# A nanobody on the helices and loops of methyltransferase H

The surface covered by this nanobody combined two neighbouring features of ribosomal RNA large subunit methyltransferase H from Caldisericota. One was a tyrosine-bearing helix end that ran into a loop, and the other was a patch of helical side chains, both greasy and polar.

Target sequence: MKIKIFAVDRLKKDYNKMAALDYLERIKYYISIEVIEVTEEKLPKFISKENYNIILDEKGNELTSVELSQFIQKLLSSQSKDIAFFIGGAEGFSSEVKGKGDYTLSLSKLTLPHELARVILLEQIYRAFTIINNEKYHK

Starting nanobody: QVQLVESGGGLVQPRGSLRLSCAASGFTFKDFGMSWYRQAPGKEREMVSTISPDGDKTNYSDSVKGRFTISRDNAKNTVYLHMNSLKPEDTAVYYCNAPALRGLPWGQGTQVTVSS

Computed backbone of the complex, before any changes:
């Protein structure tokens, strides 16, 4: 899979499941993508030097949707590594785990429930591909 | 080096059929969705069909839906467009590309001409 999303636990709320599935299915028209649900204890073990590892953290780098699209486009064009996103549980990541990533991304300075963070990440990845293709979804 | 080579175009009568092929190289074809585009004289290039990396999802523009079928063979790094019930309005140069990869060079395309 070219894009991997490692996330703590499965989604519990039906509206989050439906939204995540909707965006995931839209992304699959563009690129191979997988969501991998793991326990909080196991998640750091999936940080691999074979991937470009993006850690989601509220104190990470904030990007506009256009900047995120440019970032993803550059990763896909300029390097052969798969892209891995990491979404932590309710308590976030330790400093050790954050230090293992290649990039730390913030979806918002606001604290987000981890299920909503997954939905937002999927929506923003889909939006990035619509920007790359000049589709009307992004205004 | 990335290459996209379209073939299978030609001159056909209305209501005829053609099968287009696009051979891709220089990138990991199986990881990317592929699309067919067309450009008629004096018009902008438009997307006509898309297929997901594993081939299980397809989409079509309203103008070709029900008449065209997209498919792919990942072992051959090839995407196809089977065109049925061709109309003069389908006359265009047809191209393939990967929507997720900006900057892939366009191929030369393959001309489809539907006589009136």
């Amino acid at each position: 899979m070219k894009i991997k999303i490692f996330a703590v636990d499965r989604l519990k709320k039906d509206y989050n499941k439906m939204a995540a599935l909707d965006y995931l299915e839209r992304i699959k028209y563009y690129i191979s993508i997988e969501v991998i649900e793991v326990t909080e204890e196991k998640l750091p073990k999936f940080i691999s030097k074979e991937n470009y590892n993006i850690i989601l953290d509220e104190k990470g780098n904030e990007l506009t949707s256009v900047e995120l699209s440019q970032f993803i486009q550059k990763l896909l064009s300029s390097q052969s590594k798969d892209i891995a996103f990491f979404i932590g549980g309710a308590e976030g990541f330790s400093s050790e785990v954050k230090g293992k990533g290649d990039y730390t991304l913030s979806l918002s300075k606001l604290t987000l429930p981890h299920e909503l963070a997954r939905v937002i990440l999927l929506e923003q990845i889909y939006r990035a591909f619509t920007i790359i293709n000049n589709e009307k979804y992004h205004k | 080096q990335v290459q996209l080579v379209e073939s299978g175009g030609g001159l056909v009568q209305p209501r005829g059929s053609l099968r287009l092929s696009c051979a891709a190289s220089g990138f990991t074809f199986k990881d990317f969705g592929m699309s067919w585009y067309r450009q008629a004289p004096g018009k902008e290039r438009e997307m006509v069909s898309t297929i997901s990396p594993d081939g299980d999802k397809t989409n079509y523009s309203d103008s070709v839906k029900g008449r065209f079928t997209i498919s792919r063979d990942n072992a051959k790094n090839t995407v196809y467009l089977h065109m049925n019930s061709l109309k003069p309005e389908d006359t265009a140069v047809y191209y393939c590309n990967a929507p997720a990869l900006r900057g892939l060079p366009w191929g030369q395309g393959t001309q489809v001409t539907v006589s009136s």

Residues are numbered sequentially along each chain, without an antibody numbering scheme. The nanobody's CDR1 lay along target K2 and Y30 to S32. CDR2 met target E25, Y29, I31 and S32, while CDR3 reached Y30, Q73, L76, F129, I132 and N133.

All structures and binding changes here were computed, and none was measured. A script chose the replacements, and each mutant was built on and compared with the reference, the best design up to that point.

## G33V/P53G

G33V/P53G was predicted to diminish binding sharply. In CDR1, G33 had made a backbone-to-backbone hydrogen bond with target Y30, while P53 in CDR2 had rested against target I31 and S32. The mutant could not be placed reliably. Valine may have crowded the backbone pairing, or glycine may have loosened CDR2.

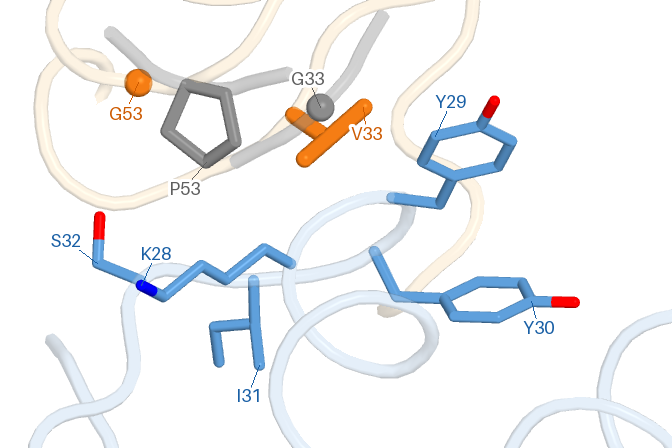
G33V/P53G near target K28 to S32, with old side chains in gray, new ones in orange and target residues in blue. Here and below, any dashes link polar atoms that lie close in one sampled model; the discussion ignores those that don't recur across predictions.

## P53D/L101Y

Computed binding fell steeply with P53D/L101Y. D53 gave up proline's contact with target I31 but hydrogen-bonded to target S32 and the K28 backbone. In CDR3, Y101 only grazed target L76, which leucine had pressed against. Although further hydrogen bonds appeared elsewhere, binder K57 lost its salt bridge to target E25. The new polar contacts apparently did not repay these losses.

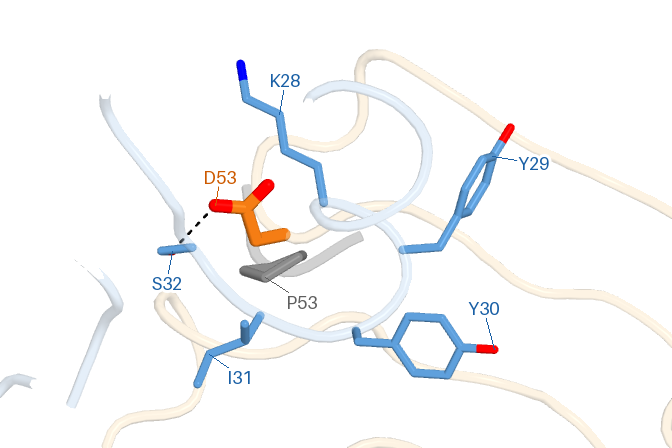
P53D beside target K28 to S32.

## G33S/L101V

G33S/L101V sent computed binding far down, and no dependable arrangement of the complex emerged. Serine added a side chain where binder G33 had paired with the target Y30 backbone, and valine shortened the one that had reached target L76. Either could have spoiled the fit.

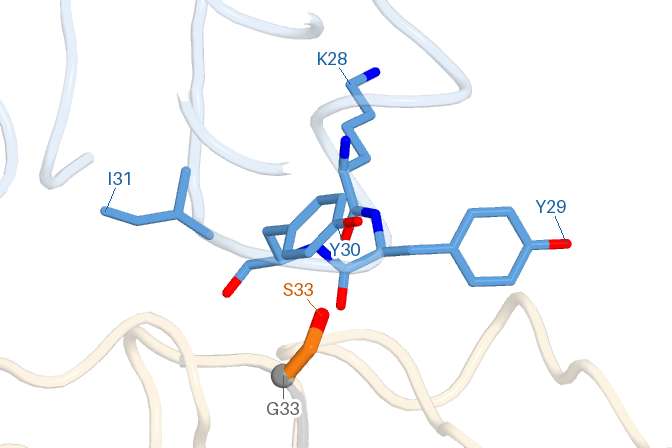
G33S, overlaid on the reference pose, near target K28 to I31.

## N59I/A100S

A large drop in predicted binding followed N59I/A100S. N59 in CDR2 had only brushed target Y29, while the methyl of A100 in CDR3 had sat against target Y30 and F129. A hydroxyl might be costly between those rings, but the mutant's position was too uncertain to tell.

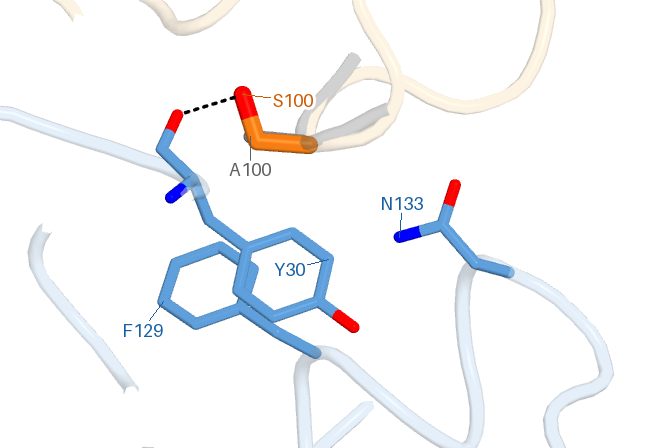
A100S with target Y30, F129 and N133.

## T50F/L101R

T50F/L101R was predicted to diminish binding greatly. It put a bulky ring where T50 of CDR2 had met target Y29, and a charge where binder L101 had met the hydrophobic target L76. Both were plausible mismatches, though no trustworthy complex was obtained.

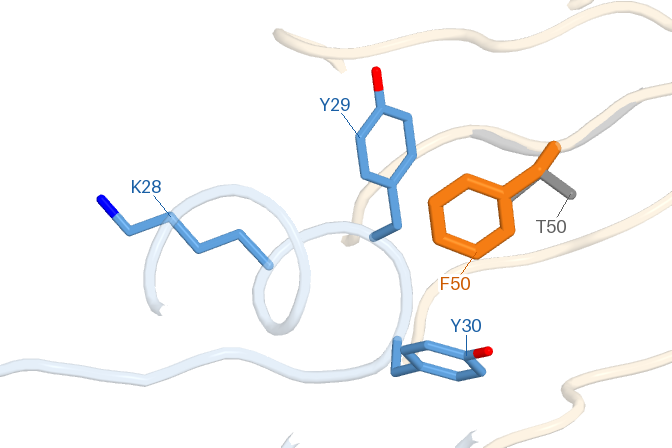
T50F, overlaid on the reference pose, near target K28, Y29 and Y30.

## T50A/A100H

With T50A/A100H, computed binding again went far down, leaving the placement unresolved. Alanine removed the binder's hydroxyl beside target Y29, while histidine needed much more room than A100 had occupied against target Y30 and F129. Lost contact, crowding or both may have been responsible.

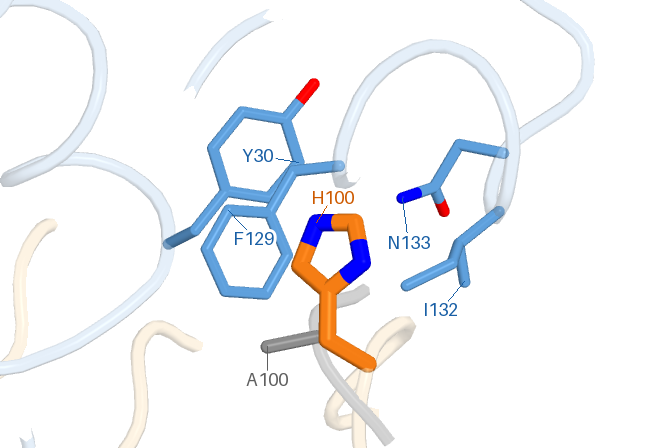
A100H, overlaid on the reference pose, among target Y30, F129, I132 and N133.

## S52P/P99G

Computed binding went down with S52P/P99G. P52 in CDR2 settled against target Y29, which serine had only skimmed, and binder L101 gained contact with target S77. In CDR3, G99 kept the backbone hydrogen bond to target N133 but lost proline's contact with Y30. Uncovering that ring may have outweighed the gains.

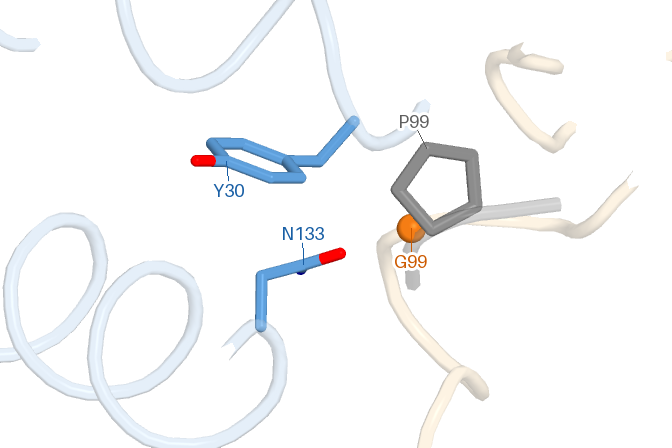
P99G beside target Y30 and N133.

## I51Y/T58V

I51Y/T58V left predicted binding essentially unchanged. Both CDR2 residues had been marginal neighbours of target Y29, and neither replacement held a lasting contact, so there was probably little to lose. The reference stayed as it was.

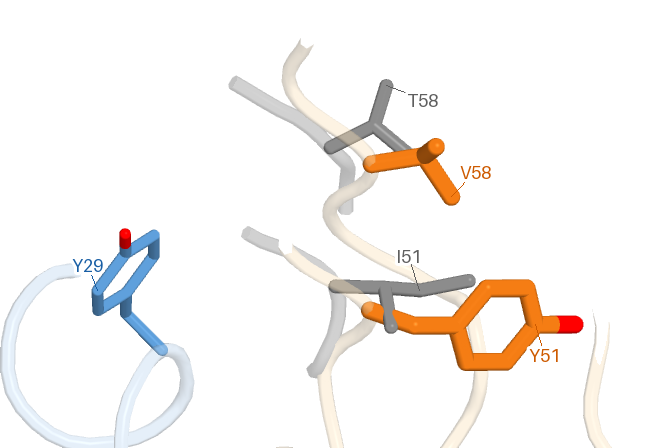
I51Y/T58V near target Y29.

## D31E/K57R

Despite preserving both charges, D31E/K57R was predicted to diminish binding severely. Binder E31 kept the hydrogen bonds to target S32, reached target M1 and no longer sat near the like-charged D82. Binder R57 kept the salt bridge to target E25 but came close to the positive K28, and binder P53 lost contact with target S32. Repulsion may have contributed, though the contacts hardly explained so large a fall.

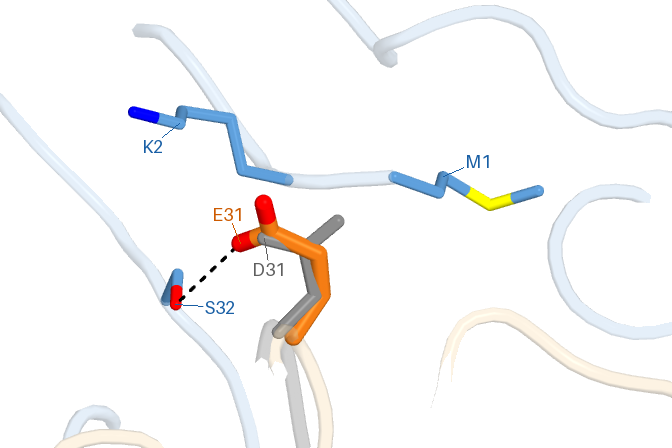
D31E with target M1, K2 and S32.

## L101F

On its own, L101F lowered computed binding. The CDR3 phenylalanine still lay against target L76 and also touched S77. Touching more of the target was therefore not enough, and leucine's shape probably suited this spot better than a flat ring.

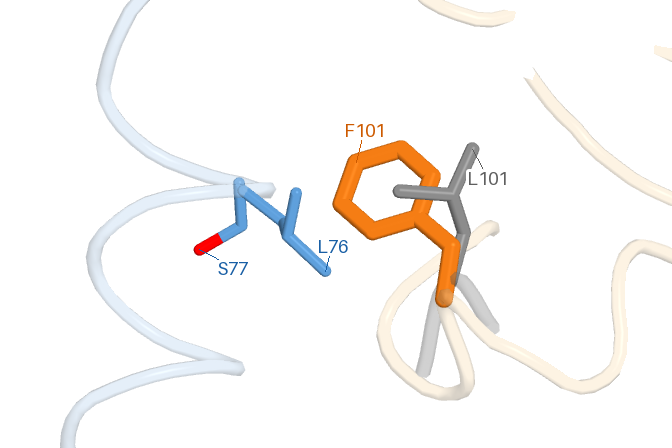
L101F against target L76 and S77.

## K30R

K30R was predicted to boost binding. Neither lysine nor arginine at this CDR1 position made a persistent contact with the target, so the interface offered no direct explanation. The mutant became the reference.

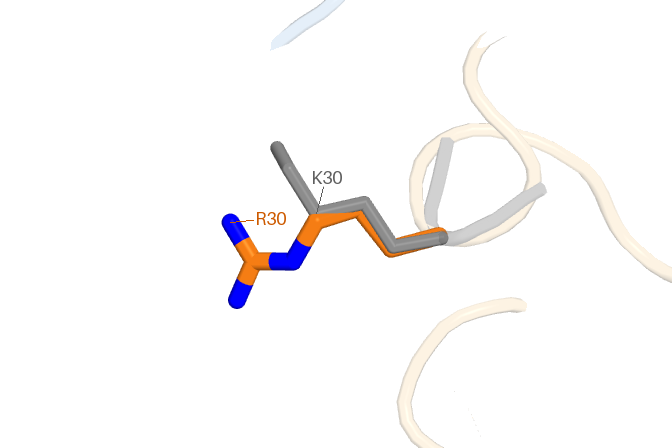
K30R, with no target residue near enough to be drawn.

## N59R/P99M

Computed binding went up with N59R/P99M. Where asparagine had scarcely reached target Y29, binder R59 lay against it and formed a hydrogen bond. Binder M99 retained the Y30 contact and the backbone bond to target N133, and extended to Y29 too. Long, flexible side chains seemed well suited to covering these tyrosines, although their contributions could not be separated.

Elsewhere, binder L104 gained contact with target Q73 and L101 with S77, while some contacts faded, including that of binder A100 with target Y30. Both replacements joined K30R in the reference.

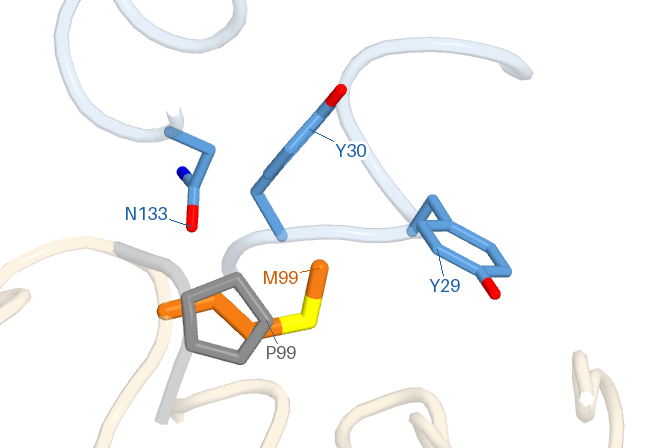
P99M beside target Y29, Y30 and N133.

## D31E/F32E

D31E/F32E brought a steep decline in computed binding and gave no reliable complex. In CDR1, D31 had hydrogen-bonded to target S32, and F32 had leaned on target K2 and I31. Trading that ring for another acid, with target D82 nearby, plausibly cost hydrophobic contact and added repulsion.

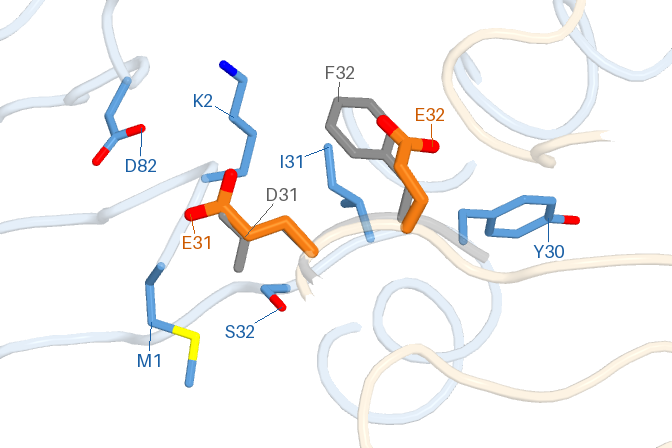
D31E/F32E near target M1, K2, Y30, I31, S32 and D82.

## R59T/L104D

R59T/L104D was predicted to diminish binding heavily. Threonine lacked the reach of binder R59 toward target Y29, and aspartate put a charge where L104 of CDR3 had lain against target Q73. With the mutant's placement in doubt, neither could be singled out.

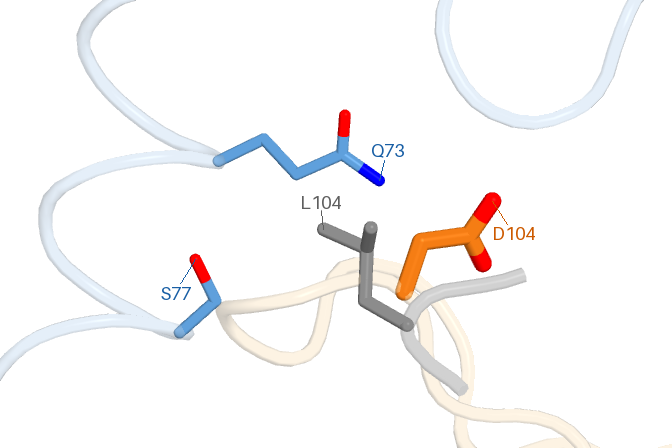
L104D, overlaid on the reference pose, near target Q73 and S77.

## T50S/A100G

T50S/A100G raised computed binding. Binder S50 kept threonine's contact and hydrogen bond with target Y29 and added a backbone hydrogen bond to it. G100 gave up alanine's contact with target F129 and only skimmed the surrounding patch. Meanwhile, binder F32 reached target L76, P53 reached Y30 and M99 rested against N133.

Removing a methyl at each site may have let the loops settle closer, which would fit the earlier losses in mutants with larger residues at these positions. Both replacements were carried into the reference.

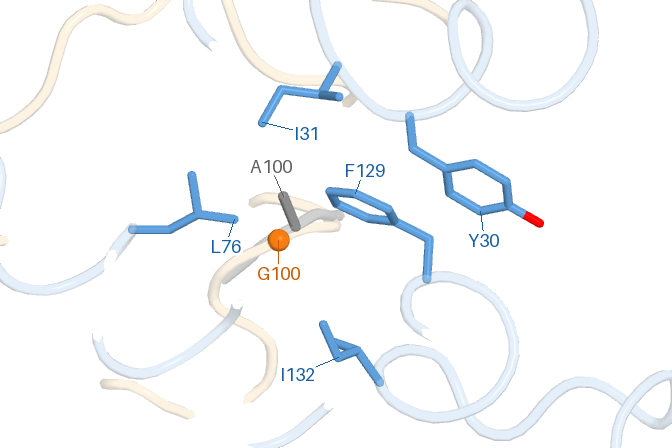
A100G among target Y30, I31, L76, F129 and I132.

## R59N/M99L

Computed binding went down with R59N/M99L. Binder L99 touched the same target residues as methionine, Y29, Y30 and N133, and kept the backbone bond. N59, however, largely withdrew from target Y29, and binder S50 lost its backbone hydrogen bond there. A looser hold on that tyrosine was a likely cause.

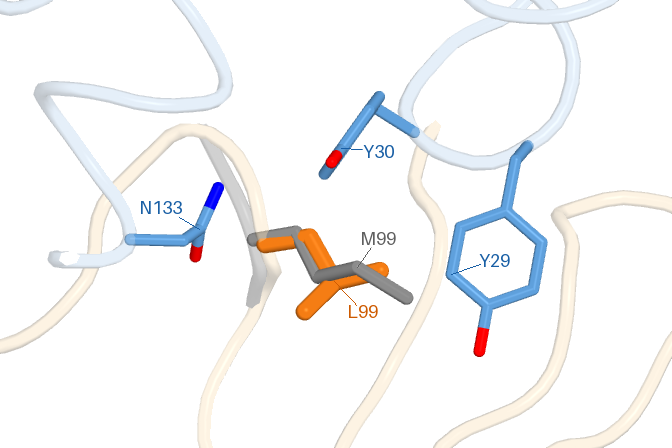
M99L beside target Y29, Y30 and N133.

## F27V/M99L

F27V/M99L was predicted to diminish binding markedly. V27 in CDR1 lost phenylalanine's faint contact with target Q79. L99 again preserved methionine's contacts, yet binder S50 lost both its backbone bond and its close fit to target Y29. That bond vanished in both M99L mutants, hinting that leucine disturbed its surroundings, while losing F27 may have unsettled CDR1.

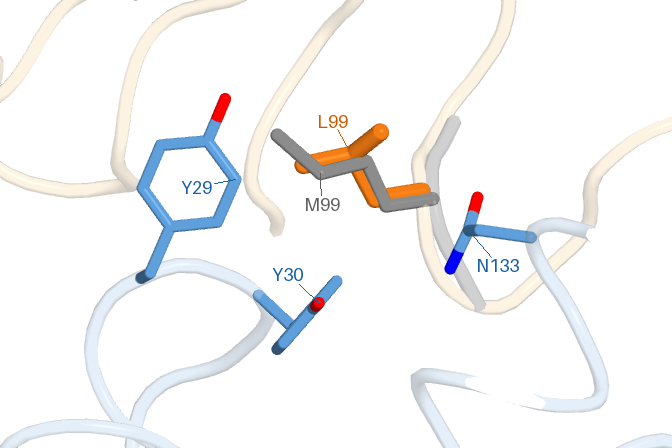
M99L with target Y29, Y30 and N133.

## R59I

R59I alone drove computed binding far down, and the complex could no longer be modelled with confidence. Binder R59 had rested against target Y29. Isoleucine and threonine both branch close to the backbone, and every mutant carrying either here fared poorly, suggesting that this shape suited the site badly.

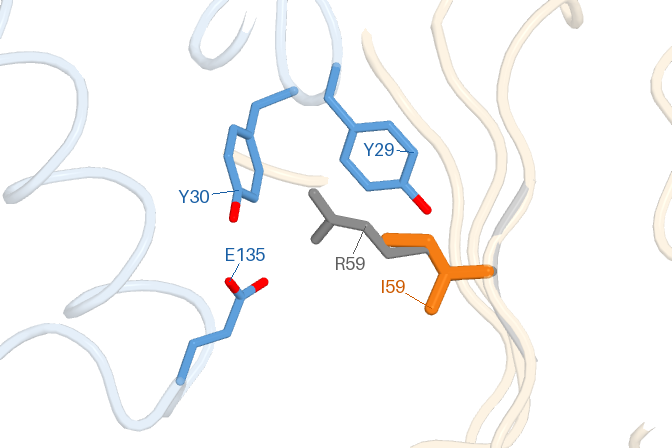
R59I, overlaid on the reference pose, near target Y29, Y30 and E135.

## The best design

The best design carried K30R/T50S/N59R/P99M/A100G. It was predicted to bind far better than the starting nanobody, with a confidently modelled interface.

Final nanobody: QVQLVESGGGLVQPRGSLRLSCAASGFTFRDFGMSWYRQAPGKEREMVSSISPDGDKTRYSDSVKGRFTISRDNAKNTVYLHMNSLKPEDTAVYYCNAMGLRGLPWGQGTQVTVSS

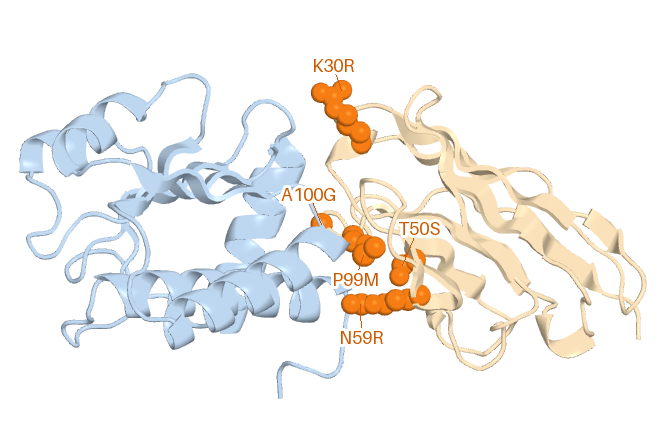
The final complex, with the target in pale blue, the binder in pale orange and side chains that differ from the start as orange spheres.

## What this target wants from a binder

The predictions favored surrounding target Y29 and Y30. That meant a small hydroxyl-bearing residue at binder position 50, a long arginine at 59 and a flexible methionine at 99, supported by S52, P53 and K57. Along the adjoining target loop, they favored keeping binder G33 for backbone pairing, D31 for hydrogen bonds to target S32, and the F32 ring against target K2, I31 and L76.

At the helical patch, the preferred CDR3 had glycine at 100, leucine at 101 against target L76 and S77, and R102 and L104 by target Q73. Arginine was also favored at binder position 30, for reasons the contacts did not reveal.

The clearest things to avoid were isoleucine at binder position 59 and phenylalanine at 101, each of which lowered computed binding alone. Evidence from paired replacements argued more tentatively against any side chain at 33, bulk at 50 or 100, loss of the proline at 53, and new acids at 32 or 104.